Biochemist: What is the target?

Structural biologist: A response regulator transcription factor from Micrococcales, possibly just one domain of it. The binder is a nanobody, numbered sequentially along its chain.

Biochemist: Here is the target sequence: MAAVRSHYEVLPGLTPREREILDHVVAGRTYGEIARTLVVSEKTVGSHISNMLRKTGAANRLDLFRLATRPVDGTPRPSS

And the starting nanobody: EVQLVESGGGLVQAGGSLRLSCVASGIRIKDHVMAWYRQPPGNERDWVATIRGDNIDYADSVKGRFTVSRDNAKNTLYLQMNSLEPEDTATYYCWDYYAPIWGQGTLVTVSS

Here is the predicted structure of the unmutated complex.
Amino acid sequence: MAAVRSHYEVLPGLTPREREILDHVVAGRTYGEIARTLVVSEKTVGSHISNMLRKTGAANRLDLFRLATRPVDGTPRPSS
Amino acid sequence: EVQLVESGGGLVQAGGSLRLSCVASGIRIKDHVMAWYRQPPGNERDWVATIRGDNIDYADSVKGRFTVSRDNAKNTLYLQMNSLEPEDTATYYCWDYYAPIWGQGTLVTVSS
């Protein structure tokens, strides 16, 4: 899917596991849903998301979602 | 238009130090989320550090050895690299999450 390629272009340098979890975040899944799908604990999912927040400077999961789903040729604006 | 220009790379002995610069134009770096990434030869780009406002986060592999700083008057982001190891050999890139845009990169080679 073209959106998967777009995520990785705007959020560079994620580990394979972080990329996998990011796909679920972009799909709008909850931590519990992600944990069940990947057969891991919610704490483990939270740790990976926390690492992605550190890398991207995103303040929270919603901010990470918005950053990951913006159009490829769009420019994010910090204020407007 | 936004441009990022990295400089300061070169050849250095293990244990040595280098300071990289990223000069930005077309944006004010204090208002953006900026990051350093590096690409070892033949590998993908790896995250090094991110600065957002006064908050700085580092990859575990560089924490304690690398320091990010910003000079808002010069619109320049710095990466001070100390205690360099051969594993730090890479092209280092400045990244602006908000543009989004990469700089052209500056090569750092750490010899043993």

Where is the site?

Structural biologist: It spans the target's helical Leu53 to Thr56, the loop after them, Asp63, the stretch from Leu67 to Val72, and a loop from Glu9 to Gly13. All structures and binding effects here are computed predictions, not experimental findings. Each variant is compared with the template, the best design so far.

Biochemist: Would Asp57→Asn in CDR2 be expected to raise or lower binding?

Structural biologist: Raise it, most likely, so this becomes the template. Asp57 forms a salt bridge with the target's Arg54. Asn still lies against that residue but hydrogen-bonds to its backbone, which may suit the spot better than charge pairing. Elsewhere, the binder's Tyr98 gains contact with the target's Arg70, while its Arg52 and Tyr97 lose some packing.

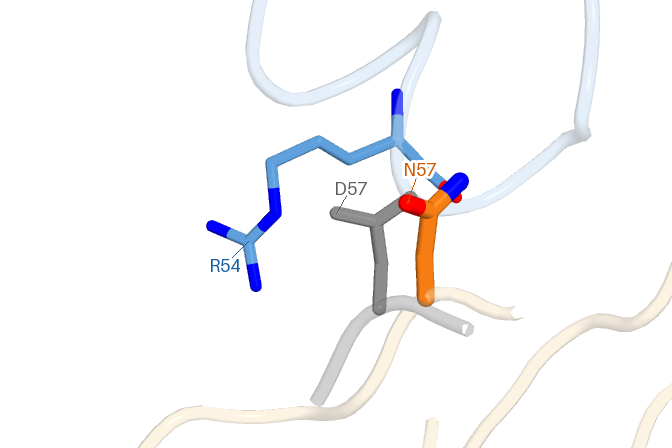
Asp57→Asn beside Arg54, with the old side chain gray, the new one orange and target residues blue. The close-ups each come from a single predicted structure, whose polar contacts are dashed; a bond that most other predictions lack is treated as absent in the text.

Biochemist: Does Tyr98→Trp in CDR3 weaken or strengthen binding?

Structural biologist: It weakens it, in the prediction. Both rings rest against the target's Leu67 and Arg70, and the backbone hydrogen bond to Arg70 persists. The contacts don't explain the drop.

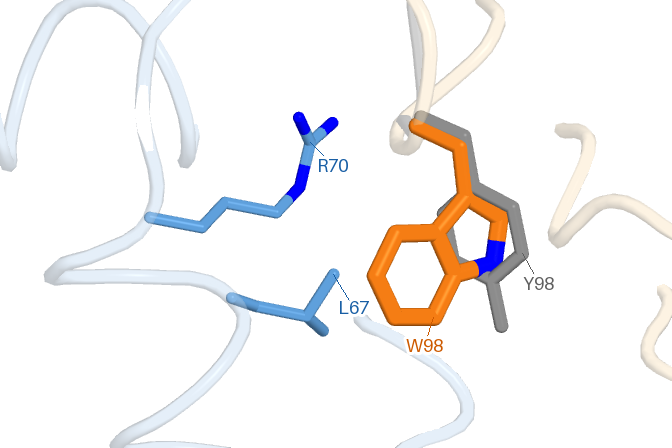
Tyr98→Trp with the target's Leu67 and Arg70.

Biochemist: I'm deciding whether to order Tyr97→His, also in CDR3. Better or worse than the template?

Structural biologist: Worse; predicted binding drops. Tyr97 nestles among the target's Leu11, Thr56 and Leu67 and hydrogen-bonds to the Lys55 backbone. Of these, His keeps only Thr56, though it adds a backbone bond to Arg70. A smaller, more polar ring probably covers the leucines poorly.

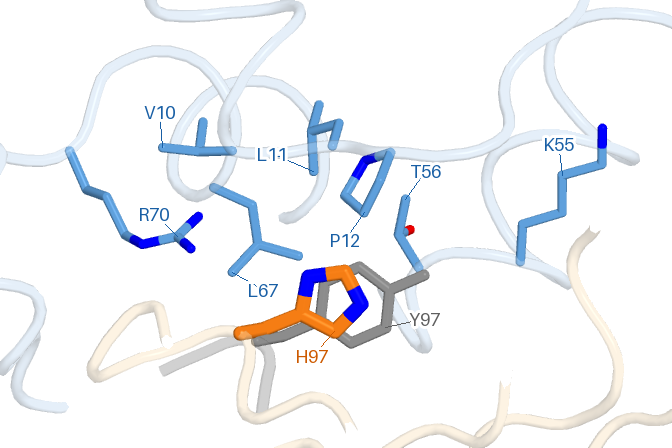
Tyr97→His amid target residues including Leu11, Thr56 and Leu67.

Biochemist: Is binding enhanced by Thr50→Ala in CDR2?

Structural biologist: No, it is predicted to be greatly diminished. Thr50 sits against the target's Lys55 and hydrogen-bonds to its backbone. Ala has no hydroxyl to make that bond, which may matter, but the model cannot place this variant reliably, so its contacts are unknown.

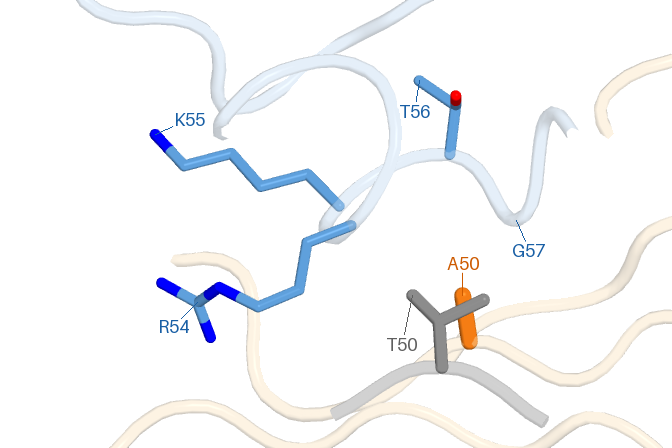
Thr50→Ala near the target's Arg54, Lys55, Thr56 and Gly57.

Biochemist: Is the variant combining Asn57→Asp with Pro100→Arg in CDR3 a stronger binder?

Structural biologist: No, it is modelled as far weaker. Asp57 loses the bond to the target's Arg54 backbone. Pro100 lies against the target's Val10 and Val72; Arg keeps Val10 and bonds to the backbone of Leu67, Arg70 and Pro71, but brings its positive charge near Arg70. Restoring Asp probably hurts, given the earlier comparison, though this pair cannot apportion the loss.

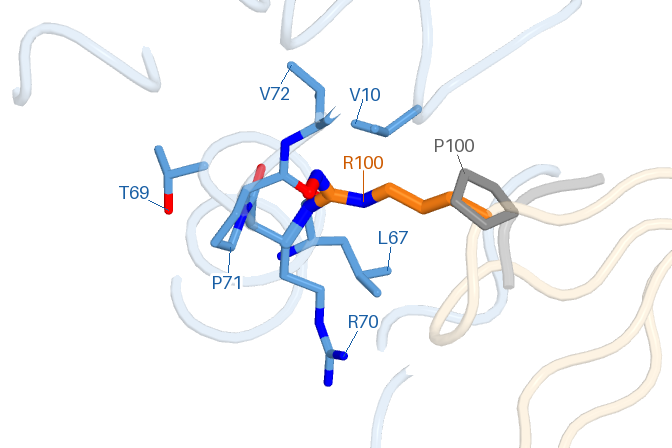
Pro100→Arg with target residues including Val10, Leu67, Arg70 and Pro71.

Biochemist: In which direction does Tyr97→Gln push binding?

Structural biologist: Sharply downward, by prediction. Gln gives up the ring's contacts and only grazes the target's Leu67 and Arg70, while the binder's Trp95 and Tyr98 lose packing too. A flexible polar chain seems a poor filler for this largely nonpolar patch.

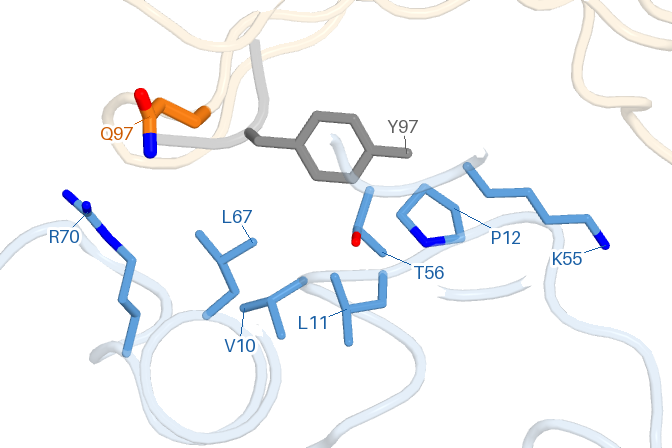
Tyr97→Gln amid target residues including Leu11, Leu67 and Arg70.

Biochemist: Would Arg52→Tyr in CDR2 be expected to raise or lower binding?

Structural biologist: It is predicted to lower it greatly. Arg52 hydrogen-bonds to the target's Gly57 backbone and forms a salt bridge with Asp63. Tyr cannot supply that charge, a plausible cause, although no dependable binding pose emerges to examine.

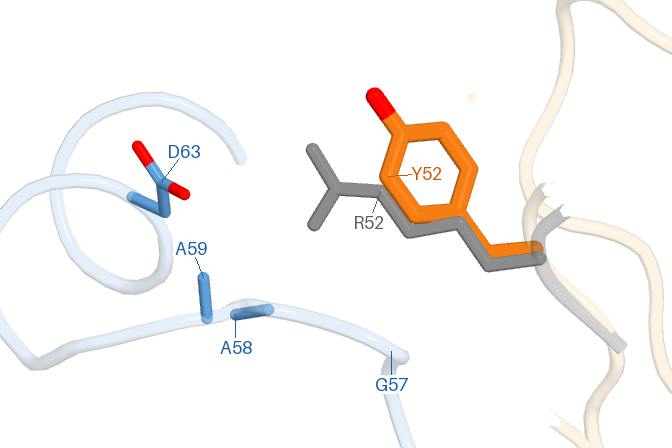
Arg52→Tyr near the target's Gly57, Ala58, Ala59 and Asp63.

Biochemist: Does Asn57→Tyr weaken or strengthen binding?

Structural biologist: The model says it weakens it. Tyr touches the target's Arg54 and Gly57 but lacks Asn's bond to the Arg54 backbone. Asp lacks it too, suggesting that this bond counts for more than added bulk.

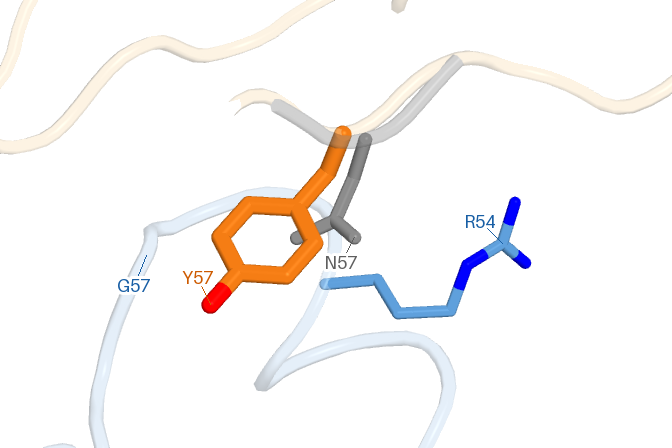
Asn57→Tyr with the target's Arg54 and Gly57.

Biochemist: Should I expect better or worse binding from Arg52→Leu with Tyr97→Trp?

Structural biologist: Much worse, as computed. Leu cannot reproduce Arg's polar bonds to the target's Gly57 and Asp63, and Trp may crowd the space between its Leu11 and Leu67. With two substitutions and no trustworthy pose, neither can be singled out.

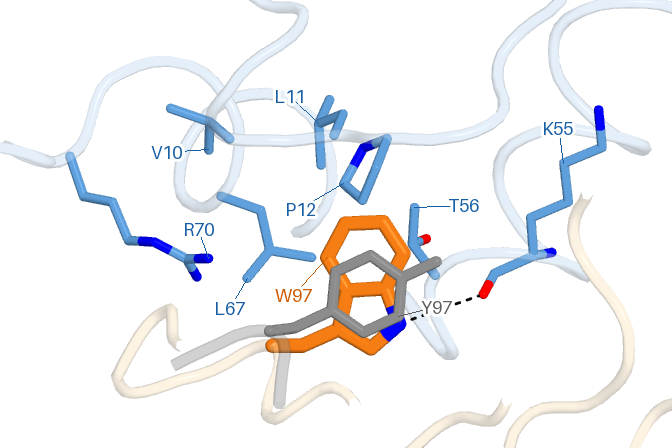
Tyr97→Trp near target residues including Leu11, Thr56 and Leu67.

Biochemist: Is binding enhanced by Tyr98→Lys?

Structural biologist: No, predicted binding is diminished. The backbone bond to the target's Arg70 survives, but packing against Leu67 and Arg70 goes. Since Trp keeps those contacts and also fares worse, Tyr's particular shape may matter.

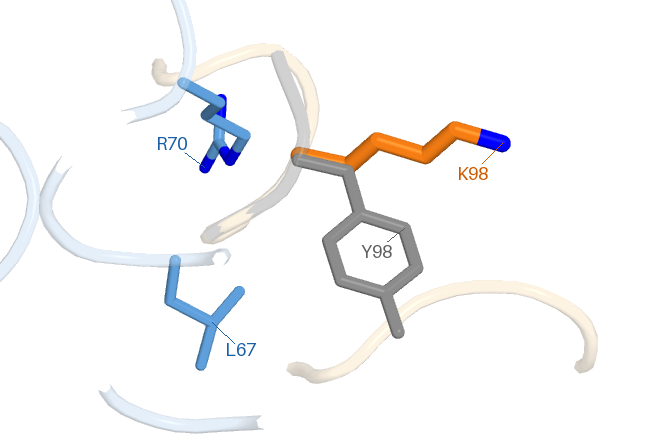
Tyr98→Lys with the target's Leu67 and Arg70.

Biochemist: Is Lys30→Arg in CDR1 plus Pro100→Lys a stronger binder?

Structural biologist: No, about equivalent in the model, so the template stays. Neither side chain at position 30 makes lasting contact. Lys100 retains Pro's contacts with the target's Val10 and Val72 and adds bonds to the Leu67 and Arg70 backbone, yet the pair shows no net benefit.

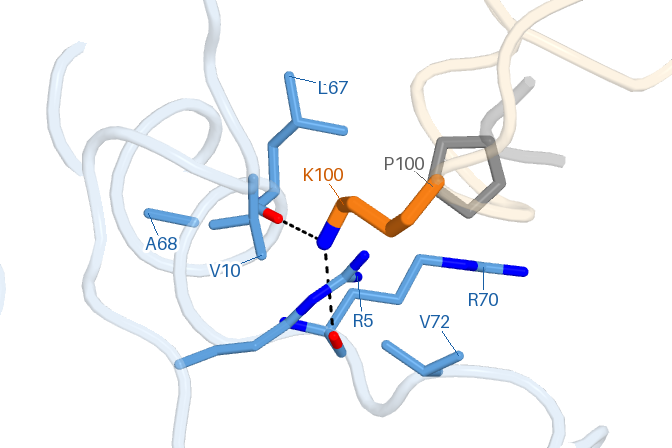
Pro100→Lys with target residues including Val10, Leu67, Arg70 and Val72.

Biochemist: Which way does Val33→Ile in CDR1, together with Pro100→Arg, push binding?

Structural biologist: Upward, by prediction, and both enter the template. Val33 only brushes the target's Thr56 and Gly57, whereas Ile, one carbon larger, settles against Gly57 and Leu67. Arg100 trades the target's Val72 for Arg70, keeps Val10, and bonds to the Leu67 and Arg70 backbone despite the nearby like charge. Either substitution could contribute.

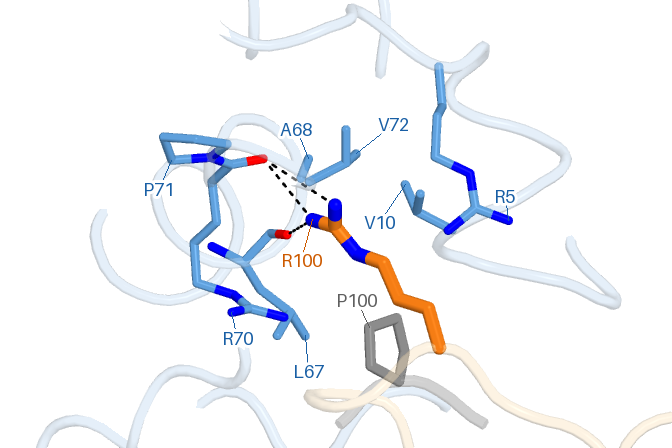
Pro100→Arg with target residues including Val10, Leu67, Arg70 and Val72.

Biochemist: Would His32→Ile in CDR1 be expected to raise or lower binding?

Structural biologist: Lower it, most likely. His32 just skims the target's Arg77, and Ile makes no consistent contact. The binder's Tyr97 and Tyr98 both lose hold of the target's Leu67, and Tyr98 of Arg70, so the effect may be indirect.

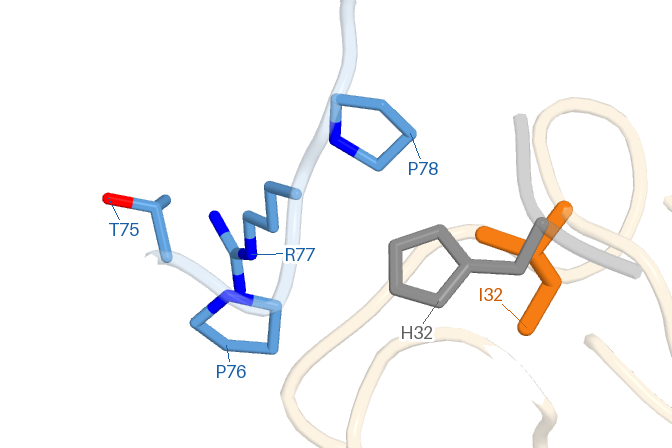
His32→Ile near the target's Thr75, Pro76, Arg77 and Pro78.

Biochemist: Does His32→Tyr weaken or strengthen binding?

Structural biologist: It weakens predicted binding. Tyr replaces the glancing contact with the target's Arg77 by packing against Pro78, which doesn't account for a loss. His may help shape the binder's own loop, but that is conjecture.

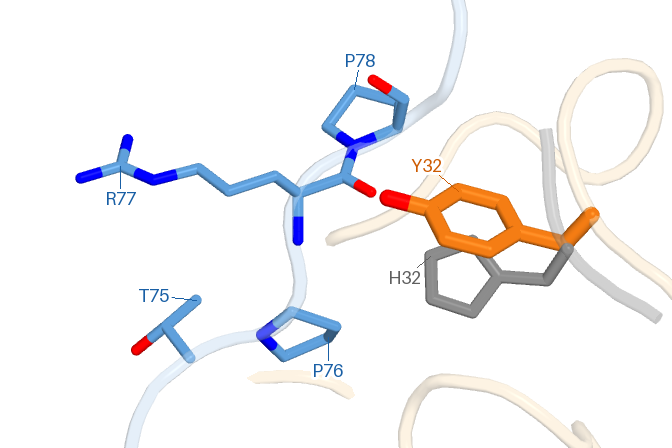
His32→Tyr near the target's Thr75, Pro76, Arg77 and Pro78.

Biochemist: If I order Lys30→Arg with Ile33→Val, would it bind better or worse?

Structural biologist: Worse; modelled binding drops. Position 30 again stays clear of the target, while Val33 loses the target's Gly57 and Leu67 and scarcely reaches Thr56. That makes Val the likelier cause, although the substitutions come together.

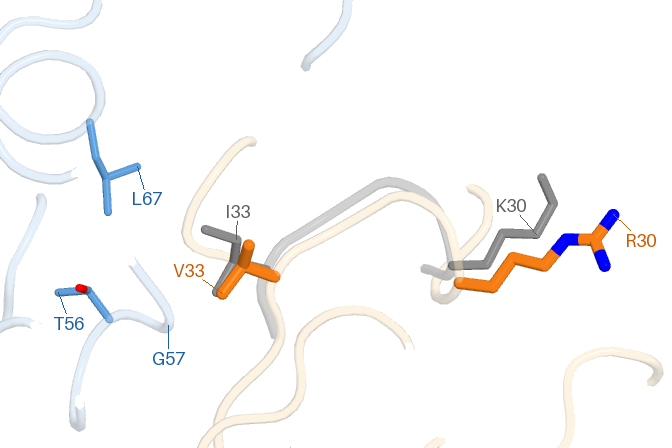
Ile33→Val and Lys30→Arg, with the target's Thr56, Gly57 and Leu67.

Biochemist: Is binding enhanced by Tyr97→Phe?

Structural biologist: Yes, predicted binding is enhanced, and Phe joins the template. The ring keeps the target's Leu11, Thr56 and Leu67, losing only the hydrogen bond to the Lys55 backbone. Perhaps that bond does not repay the cost of taking a hydroxyl out of water. With His and Gln faring worse, the patch appears to favor a nonpolar ring.

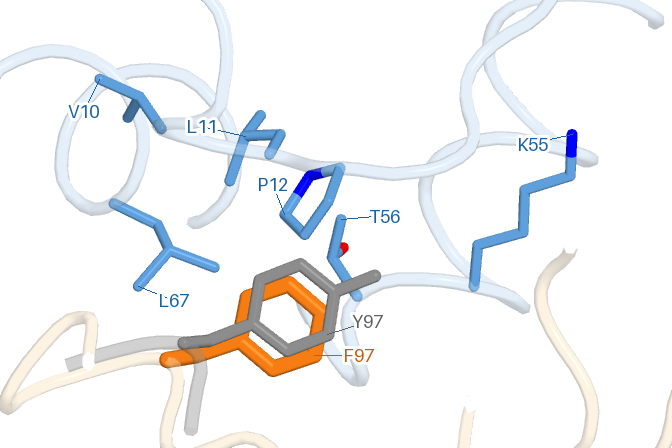
Tyr97→Phe amid target residues including Leu11, Lys55, Thr56 and Leu67.

Biochemist: Is Ile33→Val alone a stronger binder than the template?

Structural biologist: No, weaker in the prediction. Val loses the target's Leu67 and only grazes Thr56; the binder's Arg100 picks up the target's Val72, evidently without compensating. This isolates a benefit of Ile33, probably its longer reach.

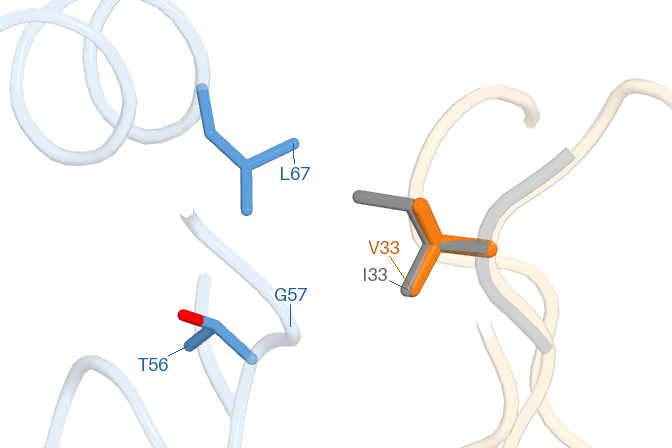
Ile33→Val with the target's Thr56, Gly57 and Leu67.

Biochemist: Which design is best overall?

Structural biologist: The one carrying Val33→Ile, Asp57→Asn, Tyr97→Phe and Pro100→Arg. It is predicted to bind far better than the start, with a confidently modelled interface.

Its sequence is: EVQLVESGGGLVQAGGSLRLSCVASGIRIKDHIMAWYRQPPGNERDWVATIRGDNINYADSVKGRFTVSRDNAKNTLYLQMNSLEPEDTATYYCWDFYARIWGQGTLVTVSS

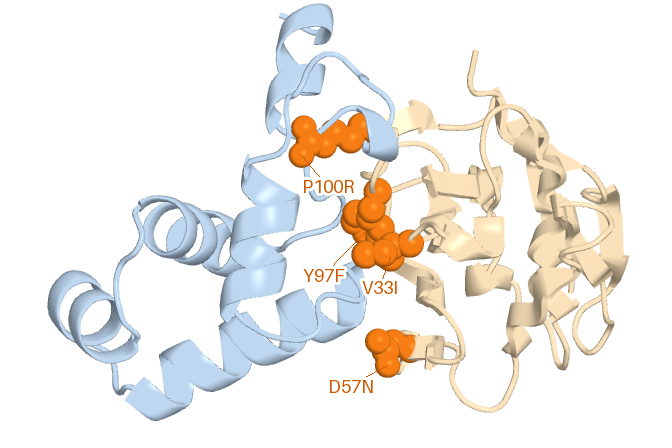
The final complex, target pale blue and binder pale orange, with side chains that differ from the start as orange spheres.

Biochemist: So what does this target want from a binder?

Structural biologist: The predictions favor polar CDR2 side chains that bond to the target's backbone: Thr50 to Lys55, Asn57 to Arg54, and Arg52 to Gly57, with a salt bridge to Asp63 as well. They also favor close packing around the target's Leu67 by the binder's Ile33, Phe97 and Tyr98.

The binder's Arg100 bonds to the target's Leu67 and Arg70 backbone, but its own benefit is never isolated. The binder's Tyr37, Trp95 and Trp102 cover the target's Pro12, while its Trp47 and Tyr58 engage the target around Arg54; none of these is varied.

The predictions argue against Ala at binder position 50, removing Arg52, Asp or Tyr at 57, polar replacements at 97, Trp or Lys at 98, shortening Ile33, and exchanging His32 for Ile or Tyr.